Engineer: Which surface of this cellulose binding domain-containing protein does the nanobody cover?

Target: MVDQWAGLSPAAGCTASYRVPGQWQGGFQGEVTVRDSGTAPVSGWSVRFAFADGQRISQPWNARLTQSGAEVTAGSTGWNGALTPGARAAFGFLASTSGGTTTGPVSCTAT

Starting nanobody: QVQLQESGGGLVQAGGSLRLSCAASGSISSIILEGWYRQAPGKQRELVAVIFDDNAHYADSVKGRFTISRDNAKNTVYLQMDSLRPEDTAVYYCNALVEYYGAEYYWGQGTQVTVSS

The two are predicted to dock like this:
């Protein structure tokens, strides 16, 4: 009898959290931690957020990152996309800013 | 793994100078950036200086007084601290961002800098 098994499926998912390890006049370091938040492995992840204060990323690492206007999209690389439930990866960047260092909501999409 | 060892802290009069050293050992080819942070009693740890690909950046409170530099032959990062003030009193930590299987920060144990008025 596999009633509970039949009603439960592994679910892939990820969450992302943002922090600013350091800042200076006109610039800062950003860091995003990605976590497999589901019950199934993920093979890749994509993080999306927007800046509100004219921030411009100059040097990313550990992600395939693009910025269009205020919008930032950061995808996993070939080596950090595979995560088991609870596992983490991180990417970061240096950025310029004319104001603050905060972002809008940070979303994560698993693949 | 990377191990970081700070040295050079101590007691100094206001207006004086100190040079902190941070020697790195282990998987040092995986280091992608290095920096100095400090923590005064009752305060959060704050950035002092960071060096990435030979580009240095400084917190506003130390810009013009402190200089971060790297000696690749010795695998050592220095923080030259000039024109020291009592508010620079803190434990100074070096750190490195190391990429070997995911990016992680490694921290030294810290070195005390005390600036007397």
């Amino acid at each position: 009898m596999v009633d509970q098994w039949a009603g439960l499926s592994p679910a892939a998912g990820c969450t992302a959290s943002y922090r600013v390890p350091g800042q200076w006049q006109g610039g800062f370091q950003g860091e995003v931690t990605v976590r497999d938040s589901g019950t199934a492995p993920v093979s890749g992840w994509s993080v999306r957020f927007a800046f509100a204060d004219g921030q411009r990323i100059s040097q990313p690492w550990n992600a395939r990152l693009t910025q269009s206007g205020a919008e930032v999209t950061a995808g996993s690389t070939g080596w950090n996309g595979a995560l088991t439930p609870g596992a983490r990866a991180a990417f970061g960047f240096l950025a310029s800013t004319s104001g603050g260092t905060t972002t809008g909501p940070v979303s994560c999409t698993a693949t | 793994q990377v191990q970081l060892q700070e040295s050079g802290g101590g007691l100094v009069q206001a207006g004086g100078s100190l040079r902190l050293s941070c020697a790195a050992s282990g998987s040092i080819s995986s280091i992608i950036l290095e920096g100095w942070y400090r923590q005064a009693p009752g305060k959060q740890r704050e950035l002092v200086a960071v060096i990435f690909d030979d580009n240095a950046h400084y917190a506003d409170s130390v810009k013009g007084r402190f200089t971060i530099s790297r000696d690749n032959a010795k695998n050592t990062v220095y923080l030259q601290m000039d024109s020291l003030r009592p508010e620079d009193t803190a434990v100074y930590y070096c750190n490195a961002l190391v990429e070997y299987y995911g990016a992680e920060y490694y921290w030294g144990q810290g070195t005390q800098v005390t600036v007397s008025s």

Analyst: A patch of strands and loops with exposed tryptophans. Numbering sequentially along each chain, binder Ile32, Leu33 and Leu97 pack on target Trp61, and binder Leu47, Val50 and His57 on target Trp24. Binder Phe52 meets target Gln59 and Leu94, while framework Tyr37 hydrogen-bonds to target Gln29. All structures and binding changes here are computed, not measured.

Engineer: Do S30N, Y58A and G102R make a better or a worse binder?

Analyst: A far better one, as predicted, so this mutant becomes the baseline. In CDR3, Arg102 packs on target Trp79, which glycine only grazed; arginine's flat, charged end suits aromatic rings. Position 30 in CDR1 still lacks steady contact, and 58 in CDR2 still brushes target Trp24. Binder Leu33 gains target Leu94, Phe52 trades target Gln59 for Trp24, and Tyr105 hydrogen-bonds to target Gln29. No substitution can claim sole credit.

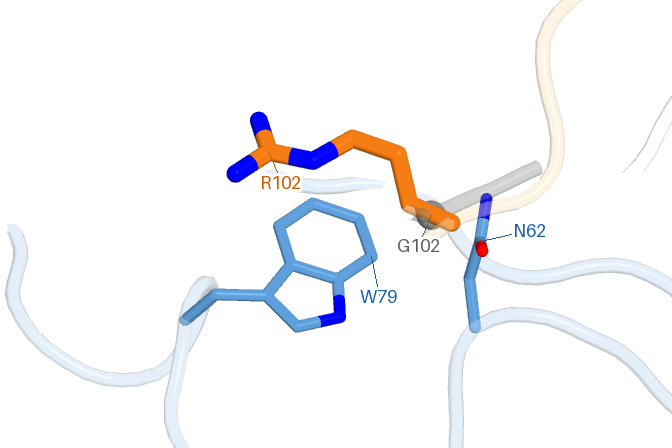
G102R near target Asn62 and Trp79, with the old binder laid onto the new pose, the old side chain gray, the new orange and target residues blue. The close-ups each come from a single predicted structure, whose polar contacts are dashed; the text follows the consensus of the predictions, so the two can differ.

Engineer: Do N55Q, H57F and R102N make it stickier?

Analyst: No, far less sticky in the prediction, so the baseline stays. In CDR2, position 55 remains without steady contact and 57 still packs on target Trp24. Asn102 still meets target Trp79. Losing arginine's charge may matter, but the contacts don't explain the drop.

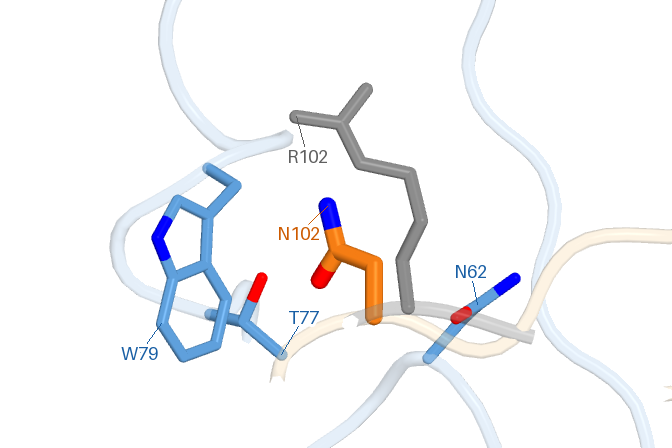
R102N with target Asn62, Thr77 and Trp79.

Engineer: How would L33G fare against the baseline?

Analyst: Likely far worse. Glycine at this CDR1 position loses leucine's packing on target Trp61 and Leu94, and neighbouring Ile32 loses Trp61 too. Binder Phe52 moves from target Trp24 to Trp61, while His57 and Asp60 make new contacts with Trp24. That rearrangement apparently cannot replace the missing hydrophobic side chain.

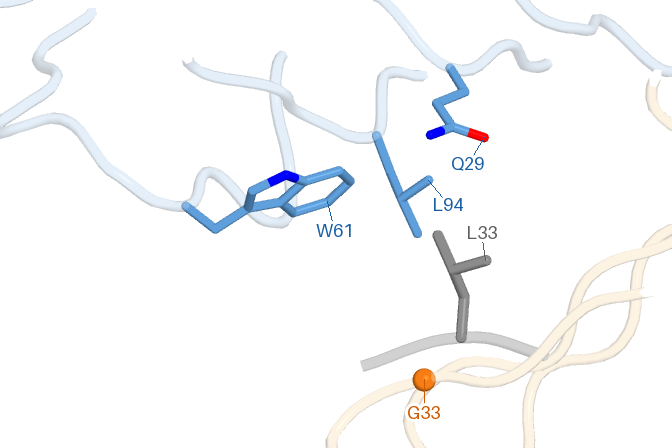
L33G with target Gln29, Trp61 and Leu94.

Engineer: Is the binder better or worse with V50P, A59I and L97Y?

Analyst: Predicted to be far worse. In CDR2, Val50 packed on target Trp24 and Ala59 grazed target Gln23; CDR3's Leu97 packed on target Trp61. The mutant has no reliable placement. Proline might distort the backbone, or the larger residues might crowd the interface.

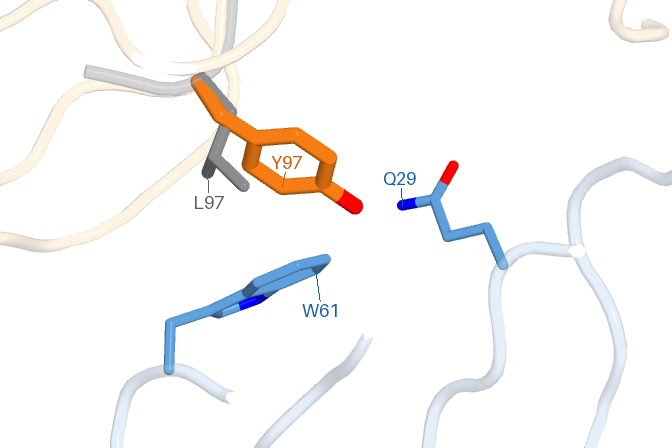
L97Y near target Gln29 and Trp61, with the mutant laid onto the earlier design's pose.

Engineer: Does Y101H make it stickier?

Analyst: No, about equally sticky as modelled, and it isn't kept. Either ring at this CDR3 position only skims target Trp79, so little seems at stake here.

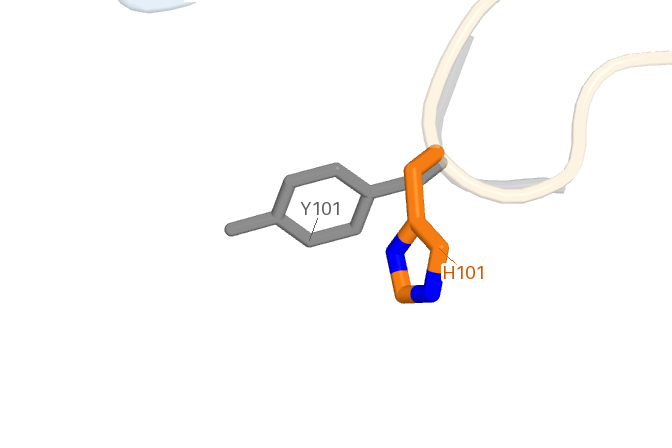
Y101H, with no target residue close enough to draw.

Engineer: Were it to carry F52R and L97F, how would it fare?

Analyst: Likely far worse than the baseline. Binder Phe52 lay against target Trp24 and Leu94, and Leu97 against target Trp61; now the pose is uncertain. A charge amid hydrophobic packing could be costly, as could a rigid ring at 97.

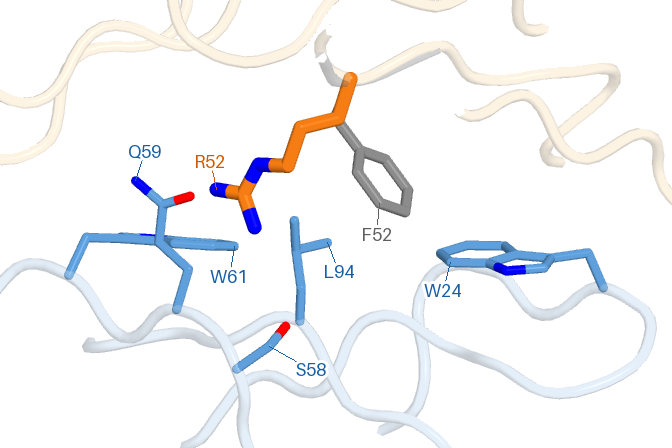
F52R near target Trp24, Ser58, Gln59, Trp61 and Leu94, with the mutant laid onto the earlier design's pose.

Engineer: Does L33F give a better or a worse binder?

Analyst: A better one by prediction, and it becomes the baseline. Phenylalanine retains leucine's packing on target Trp61 and Leu94 and also reaches target Gln29. The broader ring probably fills this hydrophobic space more completely.

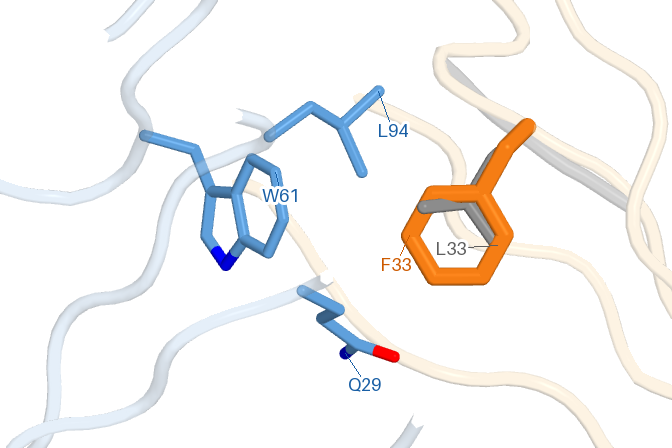
L33F with target Gln29, Trp61 and Leu94.

Engineer: Is it stickier with I32R, A58V and Y105R?

Analyst: No, it is expected to be far less sticky. In the baseline, CDR1's Ile32 packs on target Gln59 and Trp61, Ala58 brushes target Trp24 and Gln25, and CDR3's Tyr105 hydrogen-bonds to target Gln29. The mutant finds no convincing pose. Either arginine might disrupt a useful contact, but the substitutions can't be separated.

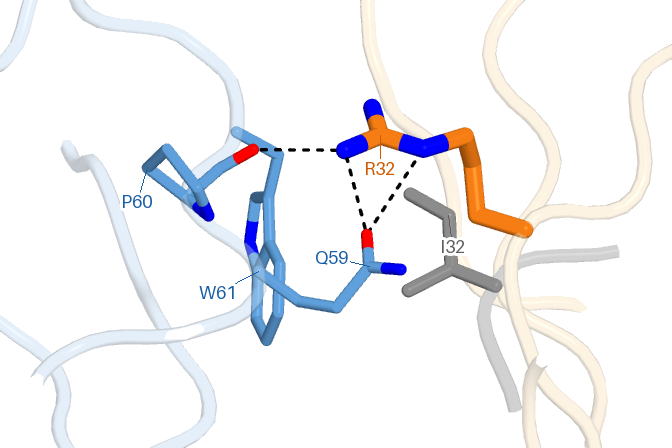
I32R with target Gln59, Pro60 and Trp61.

Engineer: How would V98I and E99Q compare with the baseline?

Analyst: Likely better, and both carry forward. Neither CDR3 position had steady target contact. Ile98 still has none, while Gln99 just reaches target Trp61. Removing a negative charge beside that ring might help, or the loop might settle differently; so faint a contact explains little.

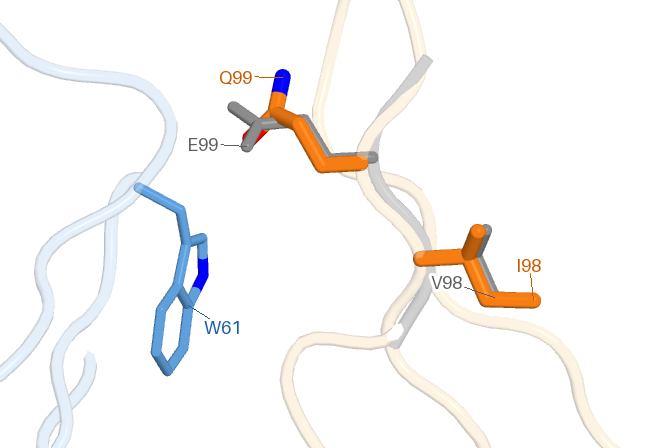
V98I and E99Q with target Trp61.

Engineer: Do D54G and R102P make it better or worse?

Analyst: Far worse, the prediction says. CDR2's position 54 has no steady contact either way, and proline, like arginine, packs on target Trp79. The contacts leave this unexplained, though both substitutions remove a charge and alter backbone flexibility.

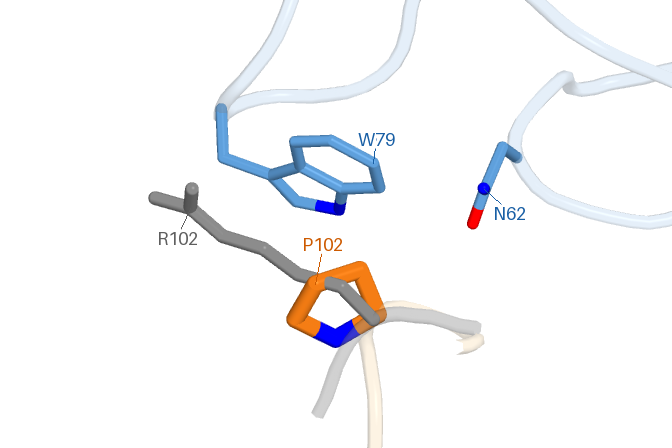
R102P with target Asn62 and Trp79.

Engineer: Do I32V, F52P and Y105S make it stickier?

Analyst: No, far less sticky as computed, and the pose shifts. Binder Val32 packs on target Gln59 and adds a backbone hydrogen bond to it, but loses Trp61. Pro52 keeps target Leu94 but loses Trp24. Ser105 drops the hydrogen bond to target Gln29, and binder Phe33 loses Gln29 too. The smaller side chains plausibly cover too little surface.

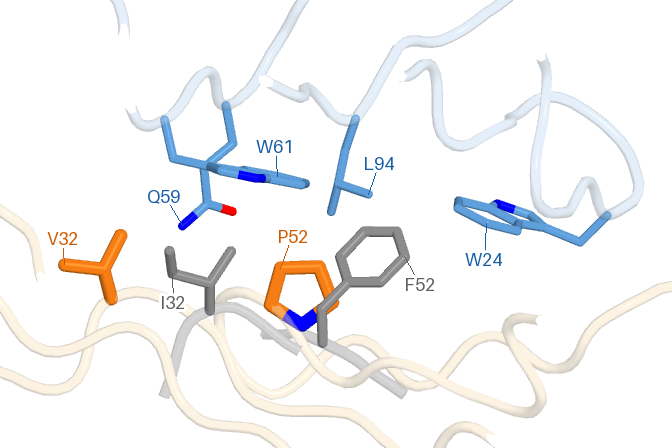
I32V and F52P with target Trp24, Gln59, Trp61 and Leu94.

Engineer: How would it fare with I32V, F33I and Y101H?

Analyst: Likely worse than the baseline. Binder Val32 holds target Trp61 but loses Gln59. Ile33 gives up phenylalanine's packing, merely brushing target Trp24, Gln29 and Leu94, and binder Tyr37 loses its hydrogen bond to Gln29. Tyr101 packs on target Trp79 in this baseline, as does histidine, so the CDR1 substitutions are the likelier cause.

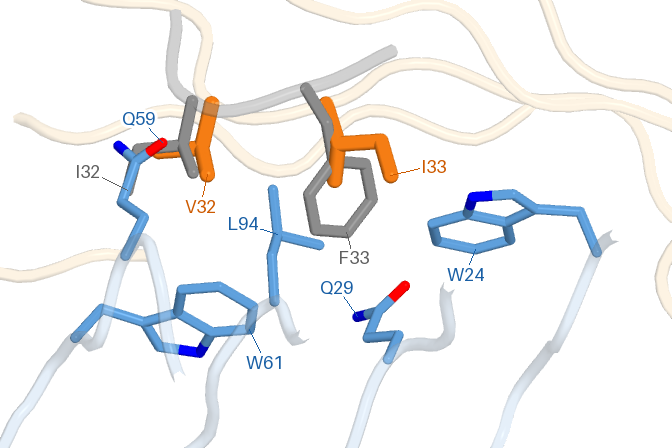
I32V and F33I with target Trp24, Gln29, Gln59, Trp61 and Leu94.

Engineer: Do I32G and Y105R yield a better or a worse binder?

Analyst: A far worse one in the model, with no dependable pose. Glycine removes the side chain that packed on target Gln59 and Trp61, and arginine replaces the tyrosine bonded to target Gln29. Either loss could be responsible.

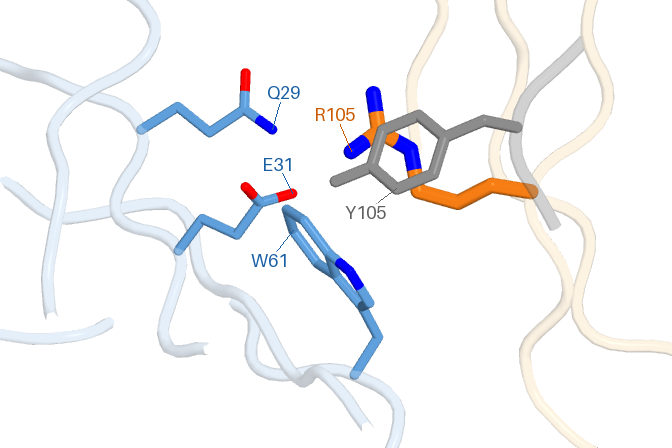
Y105R with target Gln29, Glu31 and Trp61.

Engineer: Is it stickier with F33S and Y101R?

Analyst: No, predicted to be far less sticky, and its placement is unresolved. Binder Phe33 covered target Gln29, Trp61 and Leu94, and Tyr101 rested on target Trp79. Small, polar serine probably leaves a gap, as with glycine, though arginine may contribute.

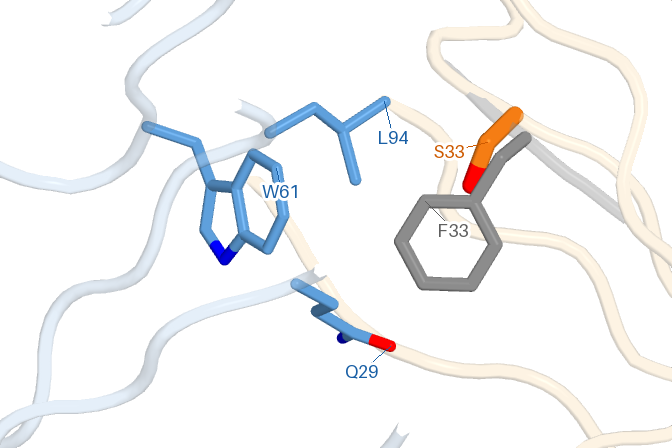
F33S with target Gln29, Trp61 and Leu94.

Engineer: Where would F52L stand against the baseline?

Analyst: Likely worse. Leucine at this CDR2 position still packs on target Trp24 and Leu94. With the partners unchanged, the inference is that a broad aromatic ring fits them better than a smaller, branched chain.

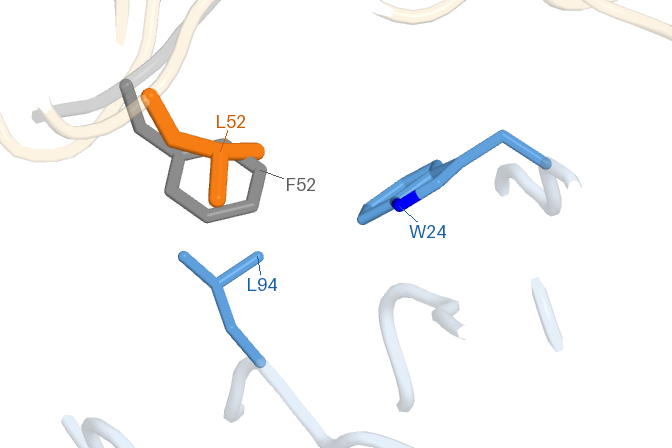
F52L with target Trp24 and Leu94.

Engineer: Does F33Q make a better or a worse binder?

Analyst: A far worse one, as predicted. Glutamine hydrogen-bonds to target Gln29 but surrenders phenylalanine's packing on Gln29, Trp61 and Leu94. The polar bond seems a poor exchange for hydrophobic cover.

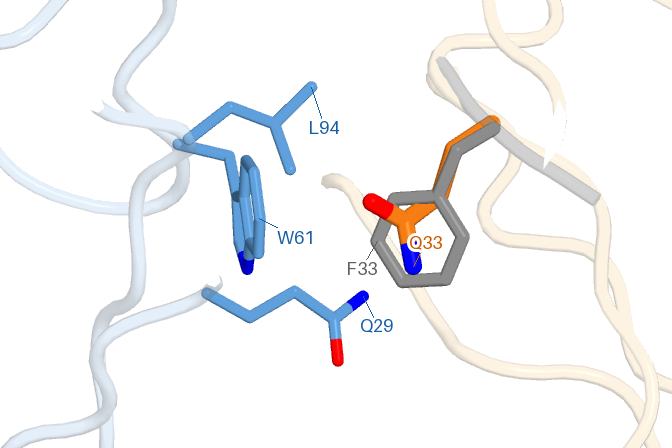
F33Q with target Gln29, Trp61 and Leu94.

Engineer: Which design comes out best overall?

Analyst: The one carrying S30N, L33F, Y58A, V98I, E99Q and G102R. It is predicted to bind far better than the start, with a confidently modelled interface.

Final nanobody: QVQLQESGGGLVQAGGSLRLSCAASGSISNIIFEGWYRQAPGKQRELVAVIFDDNAHAADSVKGRFTISRDNAKNTVYLQMDSLRPEDTAVYYCNALIQYYRAEYYWGQGTQVTVSS

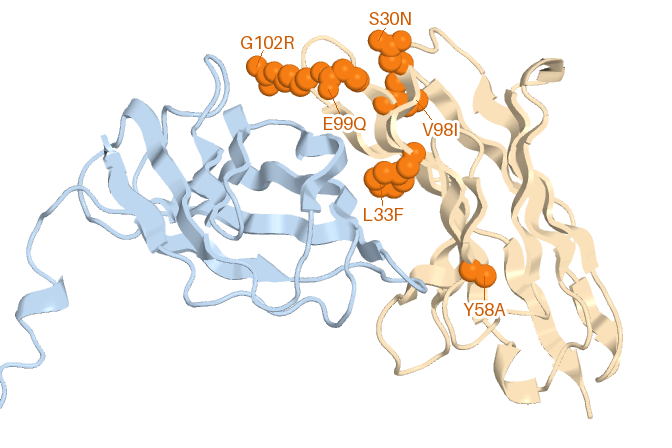
The whole final complex, target pale blue and binder pale orange, with side chains that differ from the start as orange spheres.

Engineer: What does this target want from a binder?

Analyst: The predictions favor covering its tryptophans with hydrophobic and aromatic side chains. The clearest preferences are binder Phe33, against target Gln29, Trp61 and Leu94, and Phe52, against target Trp24 and Leu94. Binder Ile32, Leu97 and Ala103 also cover Trp61, while Leu47, Val50 and His57 cover Trp24. Binder Tyr101 and Arg102 meet target Trp79, though arginine's benefit is never isolated.

The favored design also has hydrogen bonds from binder Tyr37 and Tyr105 to target Gln29, from Lys63 to target Gln25, and from Ala103's backbone to target Asn62.

The predictions argue against small or polar residues at binder position 33 and against giving up the ring at 52. More tentatively, since these substitutions come in combinations, avoid shrinking or charging Ile32, aromatic rings at 97, proline at contact positions, and replacing Arg102 or Tyr105.